Engineer: The target is a bacterial polyhydroxyalkanoic acid system protein.

Target sequence: MGKKTYSFPHSLGKEEALKRAKPMAENLARKYMMKTVETADGFHMTGKGAEATVVVTDNALEITMELSLLIEKLAGSQIDSELNYKVPKALA

Starting minibinder: MSLEEEIVEKLIERVRIASGGKLKYEKEFRELFKKFVESAIAGKKLDAVLEEIRKLLEKEFDDPTPAGVELAILADEALKKLRASS

Predicted structure:
């Protein structure tokens, strides 16, 4: 099981960062066949072999992600690259 | 059809669907899926065959990530079935 943690700084404040994060989370969930449930501070995303928790604070967006070994081996580096590109862009 | 053959056909069908019905490297995928199943039954490490599959996905698709995730889900289900029948 691969566990990864990401932290992306922002200066938007929690409310604005959440507003921006929601459509991004929905787009990624559709692309990777995941379901998204809103939480008090962000989102919980689940799919077969994958789980991610997004927590938004006043100055950061944090992602904790667990991927099955097979997803990590077959797609893990692409997912990592996509997050490192898309999240900072959405928060800019 | 055997469980092993059934699994290989399901994996092939998933990649064929992802390619829009036009799978350029079908023979190569089939060989690797057979090797995956054989290695899983034998209790062998899967790292090498999975890396070969990842590389073949990159040859078949411009963006291999959606197909790779879907395939990984089916392959994990297949491992559970193979272990339950052994």
């Amino acid at each position: 099981m691969g566990k990864k943690t990401y932290s992306f700084p922002h200066s938007l404040g929690k409310e604005e960062a959440l507003k921006r994060a929601k459509p991004m989370a929905e787009n990624l969930a559709r692309k990777y066949m995941m379901k998204t449930v809103e939480t008090a501070d962000g989102f919980h995303m689940t799919g077969k072999g994958a789980e991610a928790t997004v927590v938004v604070t006043d100055n950061a967006l944090e992602i904790t992600m667990e991927l099955s070994l097979l997803i990590e081996k077959l797609a893990g580096s692409q997912i990592d690259s996509e997050l490192n590109y898309k999240v900072p862009k959405a928060l800019a | 059809m055997s469980l092993e053959e059934e699994i290989v056909e399901k994996l092939i069908e998933r990649v064929r669907i992802a390619s829009g019905g036009k799978l350029k490297y079908e023979k190569e995928f089939r060989e690797l899926f057979k090797k995956f199943v054989e290695s899983a039954i034998a209790g062998k490490k899967l790292d090498a065959v999975l890396e070969e599959i990842r590389k073949l996905l990159e040859k078949e698709f411009d963006d291999p990530t959606p197909a790779g995730v879907e395939l990984a889900i089916l392959a994990d289900e297949a491992l559970k079935k193979l272990r339950a029948s052994s």

Analyst: The structures, and every verdict on whether an edit strengthens, weakens or preserves binding, are computed rather than measured.

Engineer: The first trial is I73D+L79G, in the binder's fourth helix. I73 rests against target K48, and L79 grazes target L70. Briefly, what happens to binding?

Analyst: It is predicted to suffer badly, so the starting design remains the current lead. No reliable bound structure emerges. Shortening both hydrophobic side chains may cost packing, and glycine may also loosen the helix.

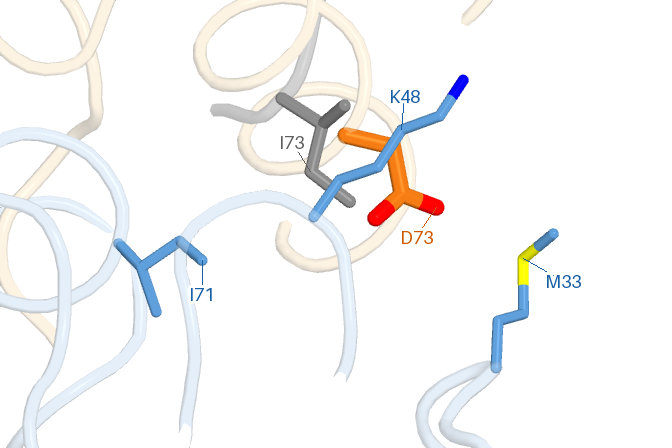
I73D laid onto the earlier design's pose near target M33, K48 and I71, with the old side chain gray, the new one orange and target residues blue. Dashes in these pictures mark polar contacts in a single prediction; the discussion ignores those that don't recur across predictions.

Engineer: Binder D63 and E77 form salt bridges with target K31 and K48, respectively. Imagine the current lead with only D63N+E77S changed. How does its affinity compare?

Analyst: Predicted affinity is lower, and the pair is dropped. The binder's placement is uncertain, but each edit removes a negative charge facing a target lysine, which could explain the loss.

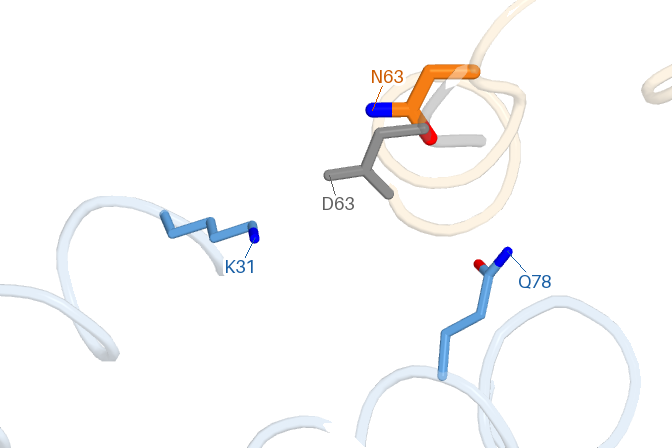
D63N beside target K31 and Q78.

Engineer: Binder L50, in the third helix, lies against target L70, K73 and L74, while E77 pairs with target K48. What is the effect of L50D+E77W?

Analyst: Negative, strongly so in the prediction, and neither edit stays. There is no dependable pose to inspect. Burying aspartate against leucines is probably costly, and tryptophan cannot keep the salt bridge.

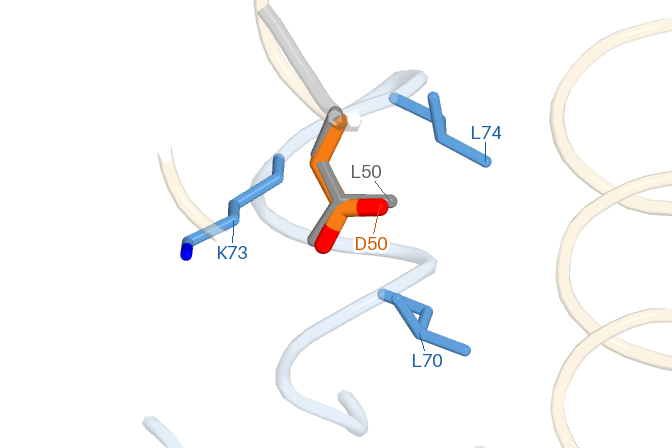
L50D with target L70, K73 and L74.

Engineer: G68Y+E77Y replaces that same glutamate along with binder G68, which brushes target L74. Does it help or hurt binding?

Analyst: It is expected to hurt, so the current lead stands. The complex cannot be placed with confidence. Tyrosine may be too bulky at binder position 68, though the lost charge at 77 could also matter.

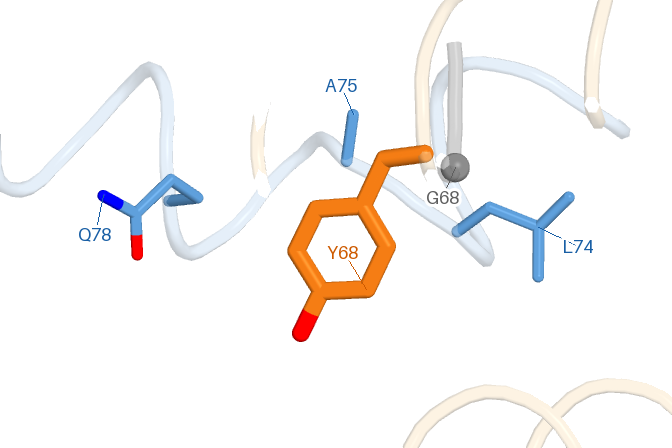
G68Y near target L74, A75 and Q78.

Engineer: Suppose the only difference is L50M+E70K. Binder L50 meets target L70, K73 and L74, and binder E70 leans on target M33. Where does affinity land?

Analyst: Computed affinity is roughly unchanged, and the edits are not adopted. Both new residues keep the old partners. Methionine seems a fair hydrophobic substitute for leucine, and binder position 70 apparently does not require a negative charge.

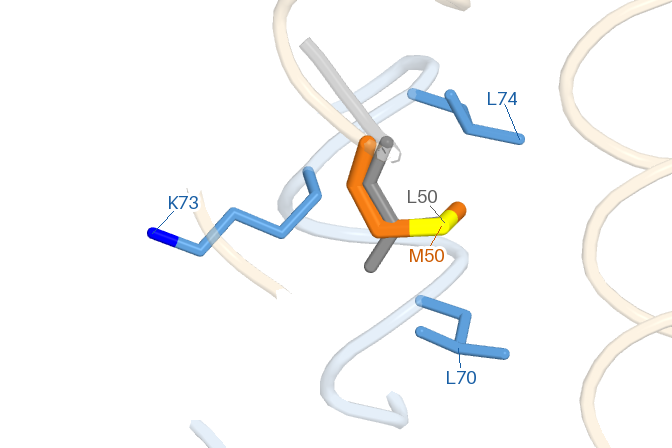
L50M with target L70, K73 and L74.

Engineer: Binder A72 sits against target L70, I71 and L74, and binder D76 against target L70. What is the verdict on A72G+D76E?

Analyst: Positive for predicted binding, and this becomes the current lead. G72 only skims alanine's partners, while E76 keeps its contact with target L70 and adds a hydrogen bond to that residue's backbone. Binder I73 also gains packing against target I71. Glutamate's longer reach may allow the bond, and losing a methyl group may let the helix settle differently, but the two effects cannot be separated.

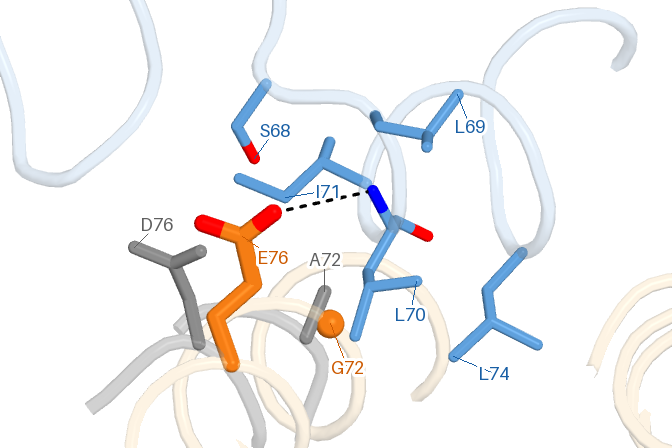
A72G+D76E with target S68, L69, L70, I71 and L74.

Engineer: Next is L50R+G72L. Binder L50 contacts target L70, K73 and L74, and G72 lightly touches target L70, I71 and L74. In short, how does binding fare?

Analyst: It is heavily impaired in the prediction, so both edits are discarded. No trustworthy pose results. Arginine would bring charge to a hydrophobic patch, and leucine may crowd a spot that accommodates glycine or alanine.

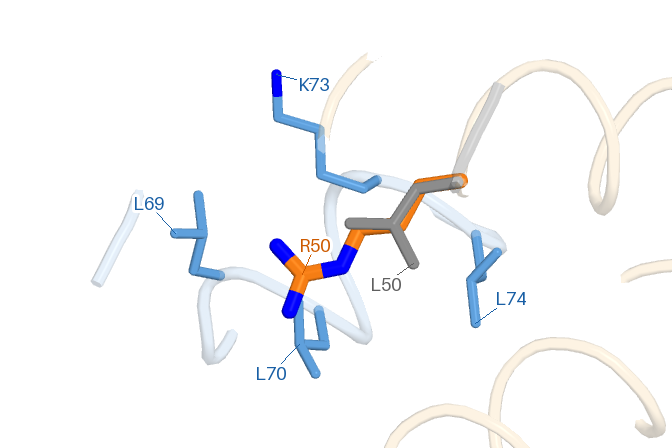
L50R laid onto the earlier design's pose, with target L69, L70, K73 and L74.

Engineer: Binder D62, in a loop, has no steady target partner, and binder E70 rests on target M33. If only D62G+E70I changes, how does affinity compare?

Analyst: It is predicted to be far lower, and the current lead is kept. Without a reliable pose, contacts cannot explain this. Glycine might make the loop too flexible, or branched isoleucine might fit poorly.

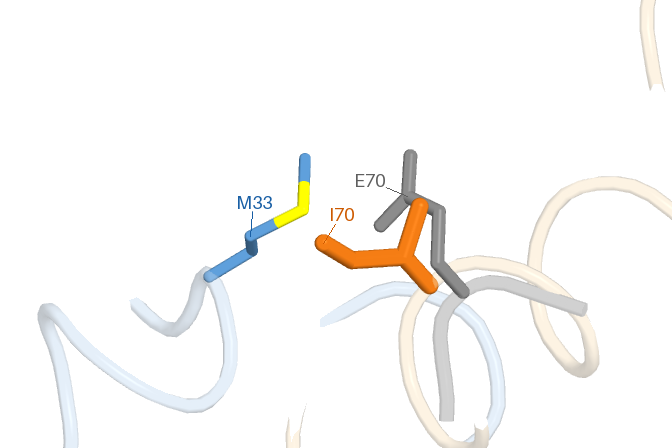
E70I beside target M33.

Engineer: What is the effect of K44E+G68A? Binder K44 is a loop residue without a lasting target contact, and G68 grazes target L74 and A75.

Analyst: Neutral, as modelled, so neither is carried forward. E44 finds no steady partner either, A68 packs against target L74 and A75, and binder E76 picks up target S68. There seems to be room for a methyl group, without a clear reward.

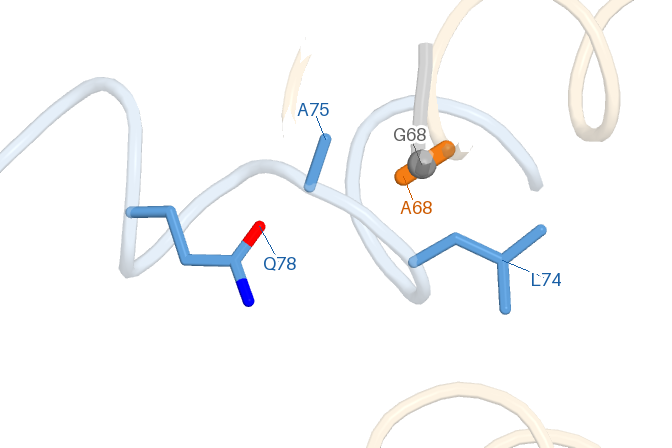
G68A near target L74, A75 and Q78.

Engineer: Binder P66 rests on target K31, and E76 touches target L70 and bonds to its backbone. Briefly, what does P66W+E76M do to binding?

Analyst: It weakens predicted binding and is set aside. W66 hardly meets target K31, and M76 lies against target K48, G49 and L70 without the hydrogen bond. Binder D63 loses its salt bridge to target K31, and binder E58 its hydrogen bond to target Q78. The new packing probably cannot repay those polar losses.

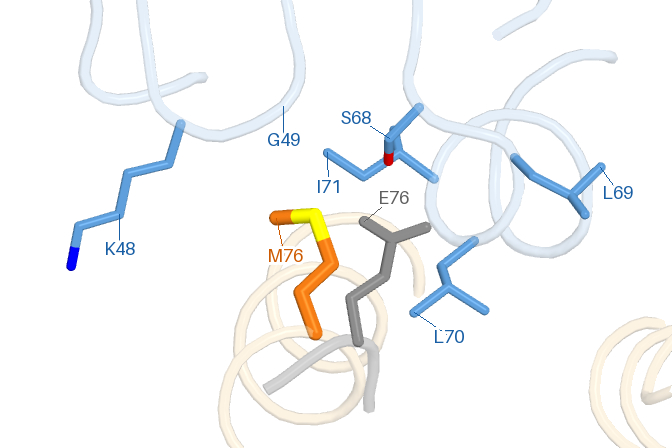
E76M with target K48, G49, S68, L69, L70 and I71.

Engineer: Picture the current lead with D62E+T65S. Binder D62 has no stable target contact, while T65, near the start of the fourth helix, meets target Y32, Q78 and I79. How does affinity compare?

Analyst: Predicted affinity is much higher, making this the current lead. E62 still has no steady partner. S65 gives up the contacts with target Q78 and I79, but stays against target Y32 and now hydrogen bonds to it. Shedding threonine's methyl group plausibly lets the hydroxyl line up with the tyrosine, although a contribution from D62E cannot be excluded.

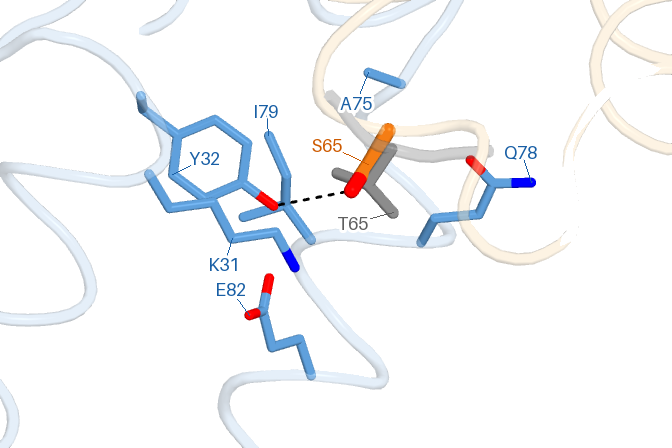
T65S among target K31, Y32, A75, Q78, I79 and E82.

Engineer: Binder E58 hydrogen bonds to target Q78, and S65 to target Y32. What does E58F+S65I do?

Analyst: The computed effect is sharply negative, so the current lead holds. F58 merely rests on target Q78, and I65 spreads across target K31, Y32, Q78, I79 and E82. Binder E70 gains packing on target M33, but binder V69 loses target Y32. Both hydrogen bonds are gone, which likely outweighs the added contact.

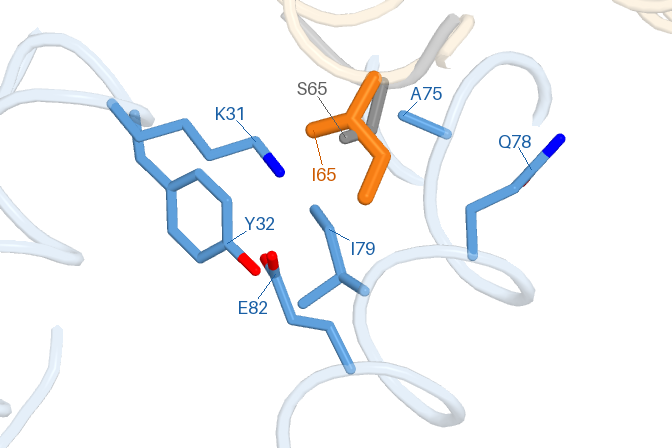
S65I among target K31, Y32, A75, Q78, I79 and E82.

Engineer: Binder E76 now bonds to the backbone of target L69 and L70, while binder K80 has no regular partner. Does E76D+K80R change binding?

Analyst: No real change is predicted, and the edits are not kept. D76 still touches target L70 and hydrogen bonds to target S68 instead, while R80 makes no steady contact. Either acid seems able to serve here, which cautions against crediting the earlier gain to D76E alone.

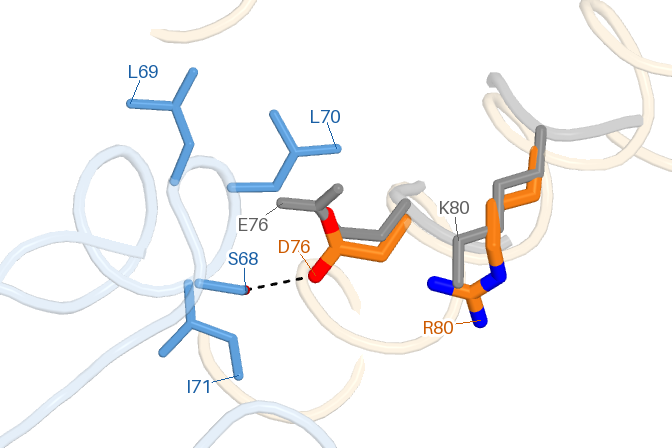
E76D+K80R with target S68, L69, L70 and I71.

Engineer: Consider a version differing only by F36W+S65T. Binder F36, in the second helix, lies against target L70, and S65 bonds to target Y32. What becomes of affinity?

Analyst: It falls steeply in the prediction, so this version is dropped. W36 only brushes target L70. T65 returns to target Y32, Q78 and I79 without the hydrogen bond, and binder E70 packs against target M33. This supports a preference for serine at 65, though tryptophan may share the blame.

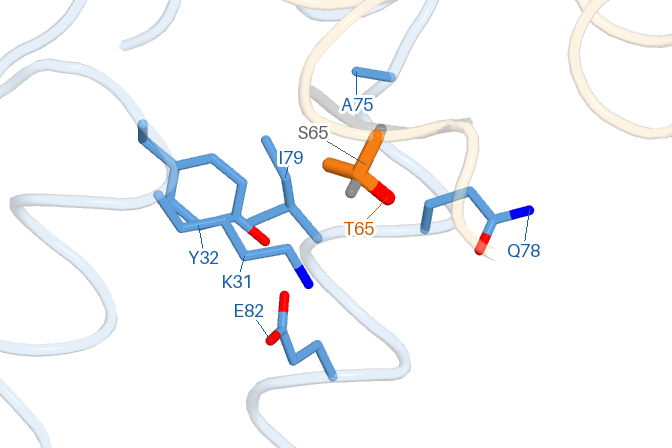
S65T among target K31, Y32, A75, Q78, I79 and E82.

Engineer: Binder I73 contacts target K48 and I71, and E76 bonds to the backbone of target L69 and L70. What is the effect of I73T+E76L?

Analyst: Negative for modelled binding, leaving the current lead in place. T73 stays against target K48 and bonds to its backbone, but loses target I71. L76 scarcely reaches target S68 and L70. The new bond apparently cannot replace the lost packing and glutamate's bonds.

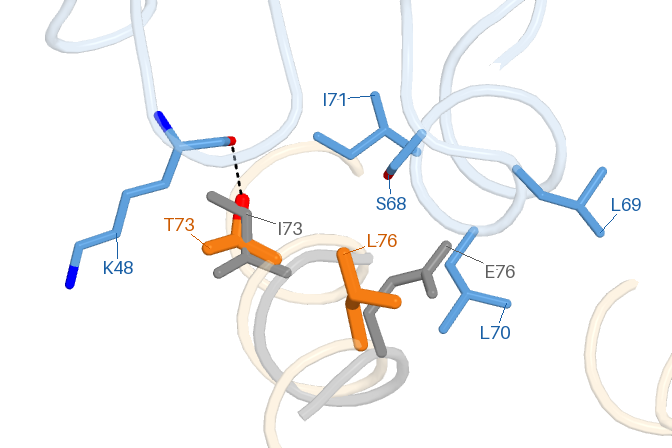
I73T+E76L with target K48, S68, L69, L70 and I71.

Engineer: Binder L50 covers target L70, K73 and L74, and binder A75 just reaches target L70. Briefly, how does L50K+A75I affect binding?

Analyst: It is expected to impair it severely, and neither edit stays. I75 packs against target L70, but K50 loses target L74. The salt bridge to target K73 passes from binder D47 to E51, and binder I73 loses target I71. As with aspartate and arginine, charge at position 50 probably suits this leucine patch poorly.

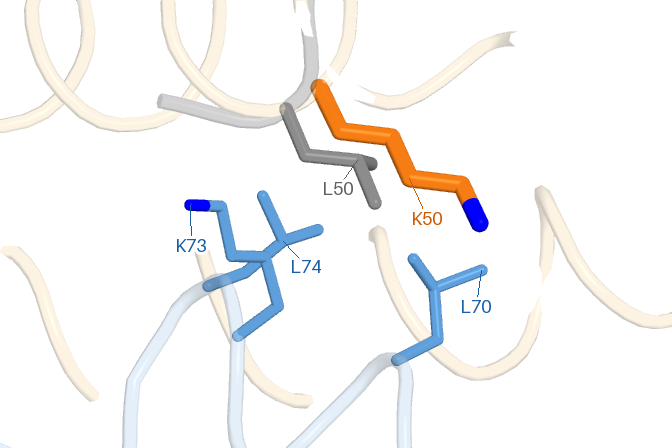
L50K with target L70, K73 and L74.

Engineer: Imagine only F33A+A75L changes. Binder F33, in the second helix, has no consistent target contact, and binder A75 grazes target L70. How does affinity compare?

Analyst: Predicted affinity is comparable, so the current lead stays. A33 has no steady partner either, and L75 only skims target L70 and L74. Binder position 75 seems too peripheral for the extra bulk to help, unless the edits offset each other.

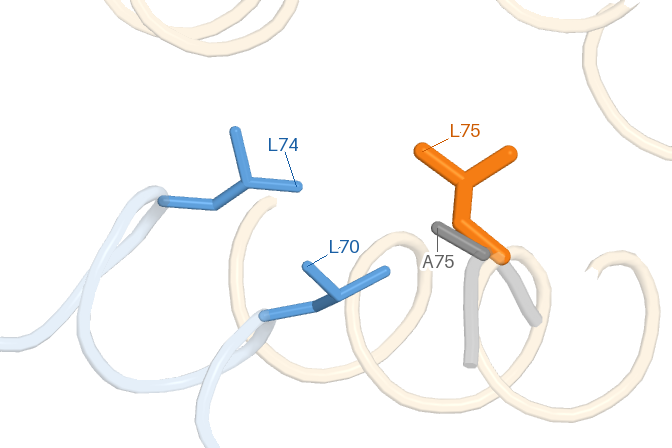
A75L near target L70 and L74.

Engineer: D63S+E76Y replaces the binder's salt bridge partner for target K31 and the glutamate bonded to target L69 and L70. What is the verdict?

Analyst: Strongly negative, as computed, and the pair is rejected. S63 bonds to target S77, and Y76 lies against target K48 and G49. Other contacts appear, including a backbone hydrogen bond between binder G68 and target Q78, but binder D47, R54 and E58 lose target K73, L74 and Q78, respectively. Removing both acids seems to let the binder slide into a less favorable position.

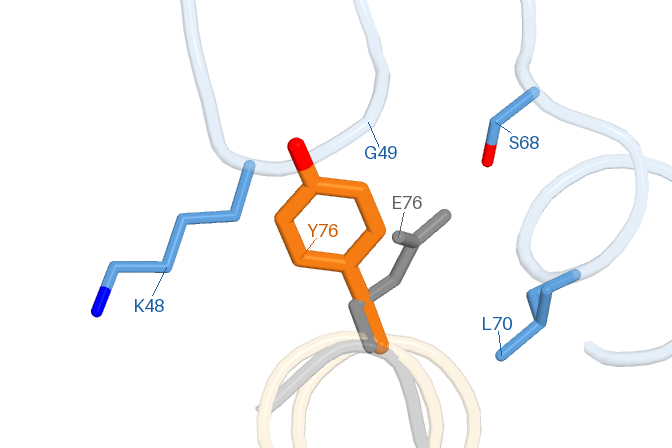
E76Y with the old binder laid onto the new pose, near target K48, G49, S68 and L70.

Engineer: Binder E70 lightly touches target M33, and E76 holds the backbone of target L69 and L70. In short, what does E70S+E76Q do to binding?

Analyst: It reduces predicted binding, so it is not adopted. S70 still brushes target M33, while Q76 rests on target L70 without the backbone bonds. Glutamine is close to glutamate in size, which suggests the carboxylate matters, though E70S may contribute.

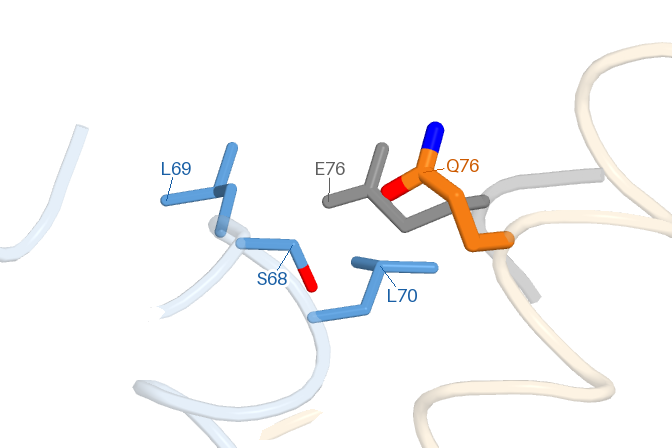
E76Q with target S68, L69 and L70.

Engineer: Which design comes out best overall?

Analyst: The one carrying D62E+T65S+A72G+D76E. It is predicted to bind far better than the start, with a confidently modelled interface.

Final sequence: MSLEEEIVEKLIERVRIASGGKLKYEKEFRELFKKFVESAIAGKKLDAVLEEIRKLLEKEFEDPSPAGVELGILAEEALKKLRASS

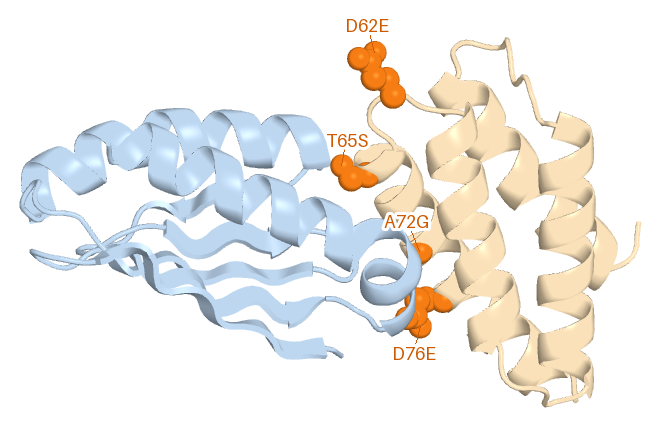
The whole final complex, with the target pale blue, the binder pale orange and the side chains that differ from the start as orange spheres.

Engineer: What does this target want from a binder?

Analyst: The predictions favor hydrophobic cover for target L70, I71 and L74, supplied by binder F36, L50, I53, V69, I73 and L79, with R54 alongside. Binder position 50 appears to need a nonpolar side chain such as leucine or methionine, while 68 and 72 suit glycine or alanine.

Around that patch, they favor well-placed polar groups: serine at binder position 65 for target Y32, and an acid at 76 for the target's S68 to L70 stretch. Binder D47 and D63 pair with target K73 and K31, binder E58 bonds to target Q78, and binder P66 rests on target K31 and Y32.

Because the edits come in pairs, each single-position preference is an inference. With that caution, the predictions argue against charge at binder position 50, bulk at 68 or 72, branched side chains at 65, and giving up the acids at 63 and 76, even in exchange for more packing.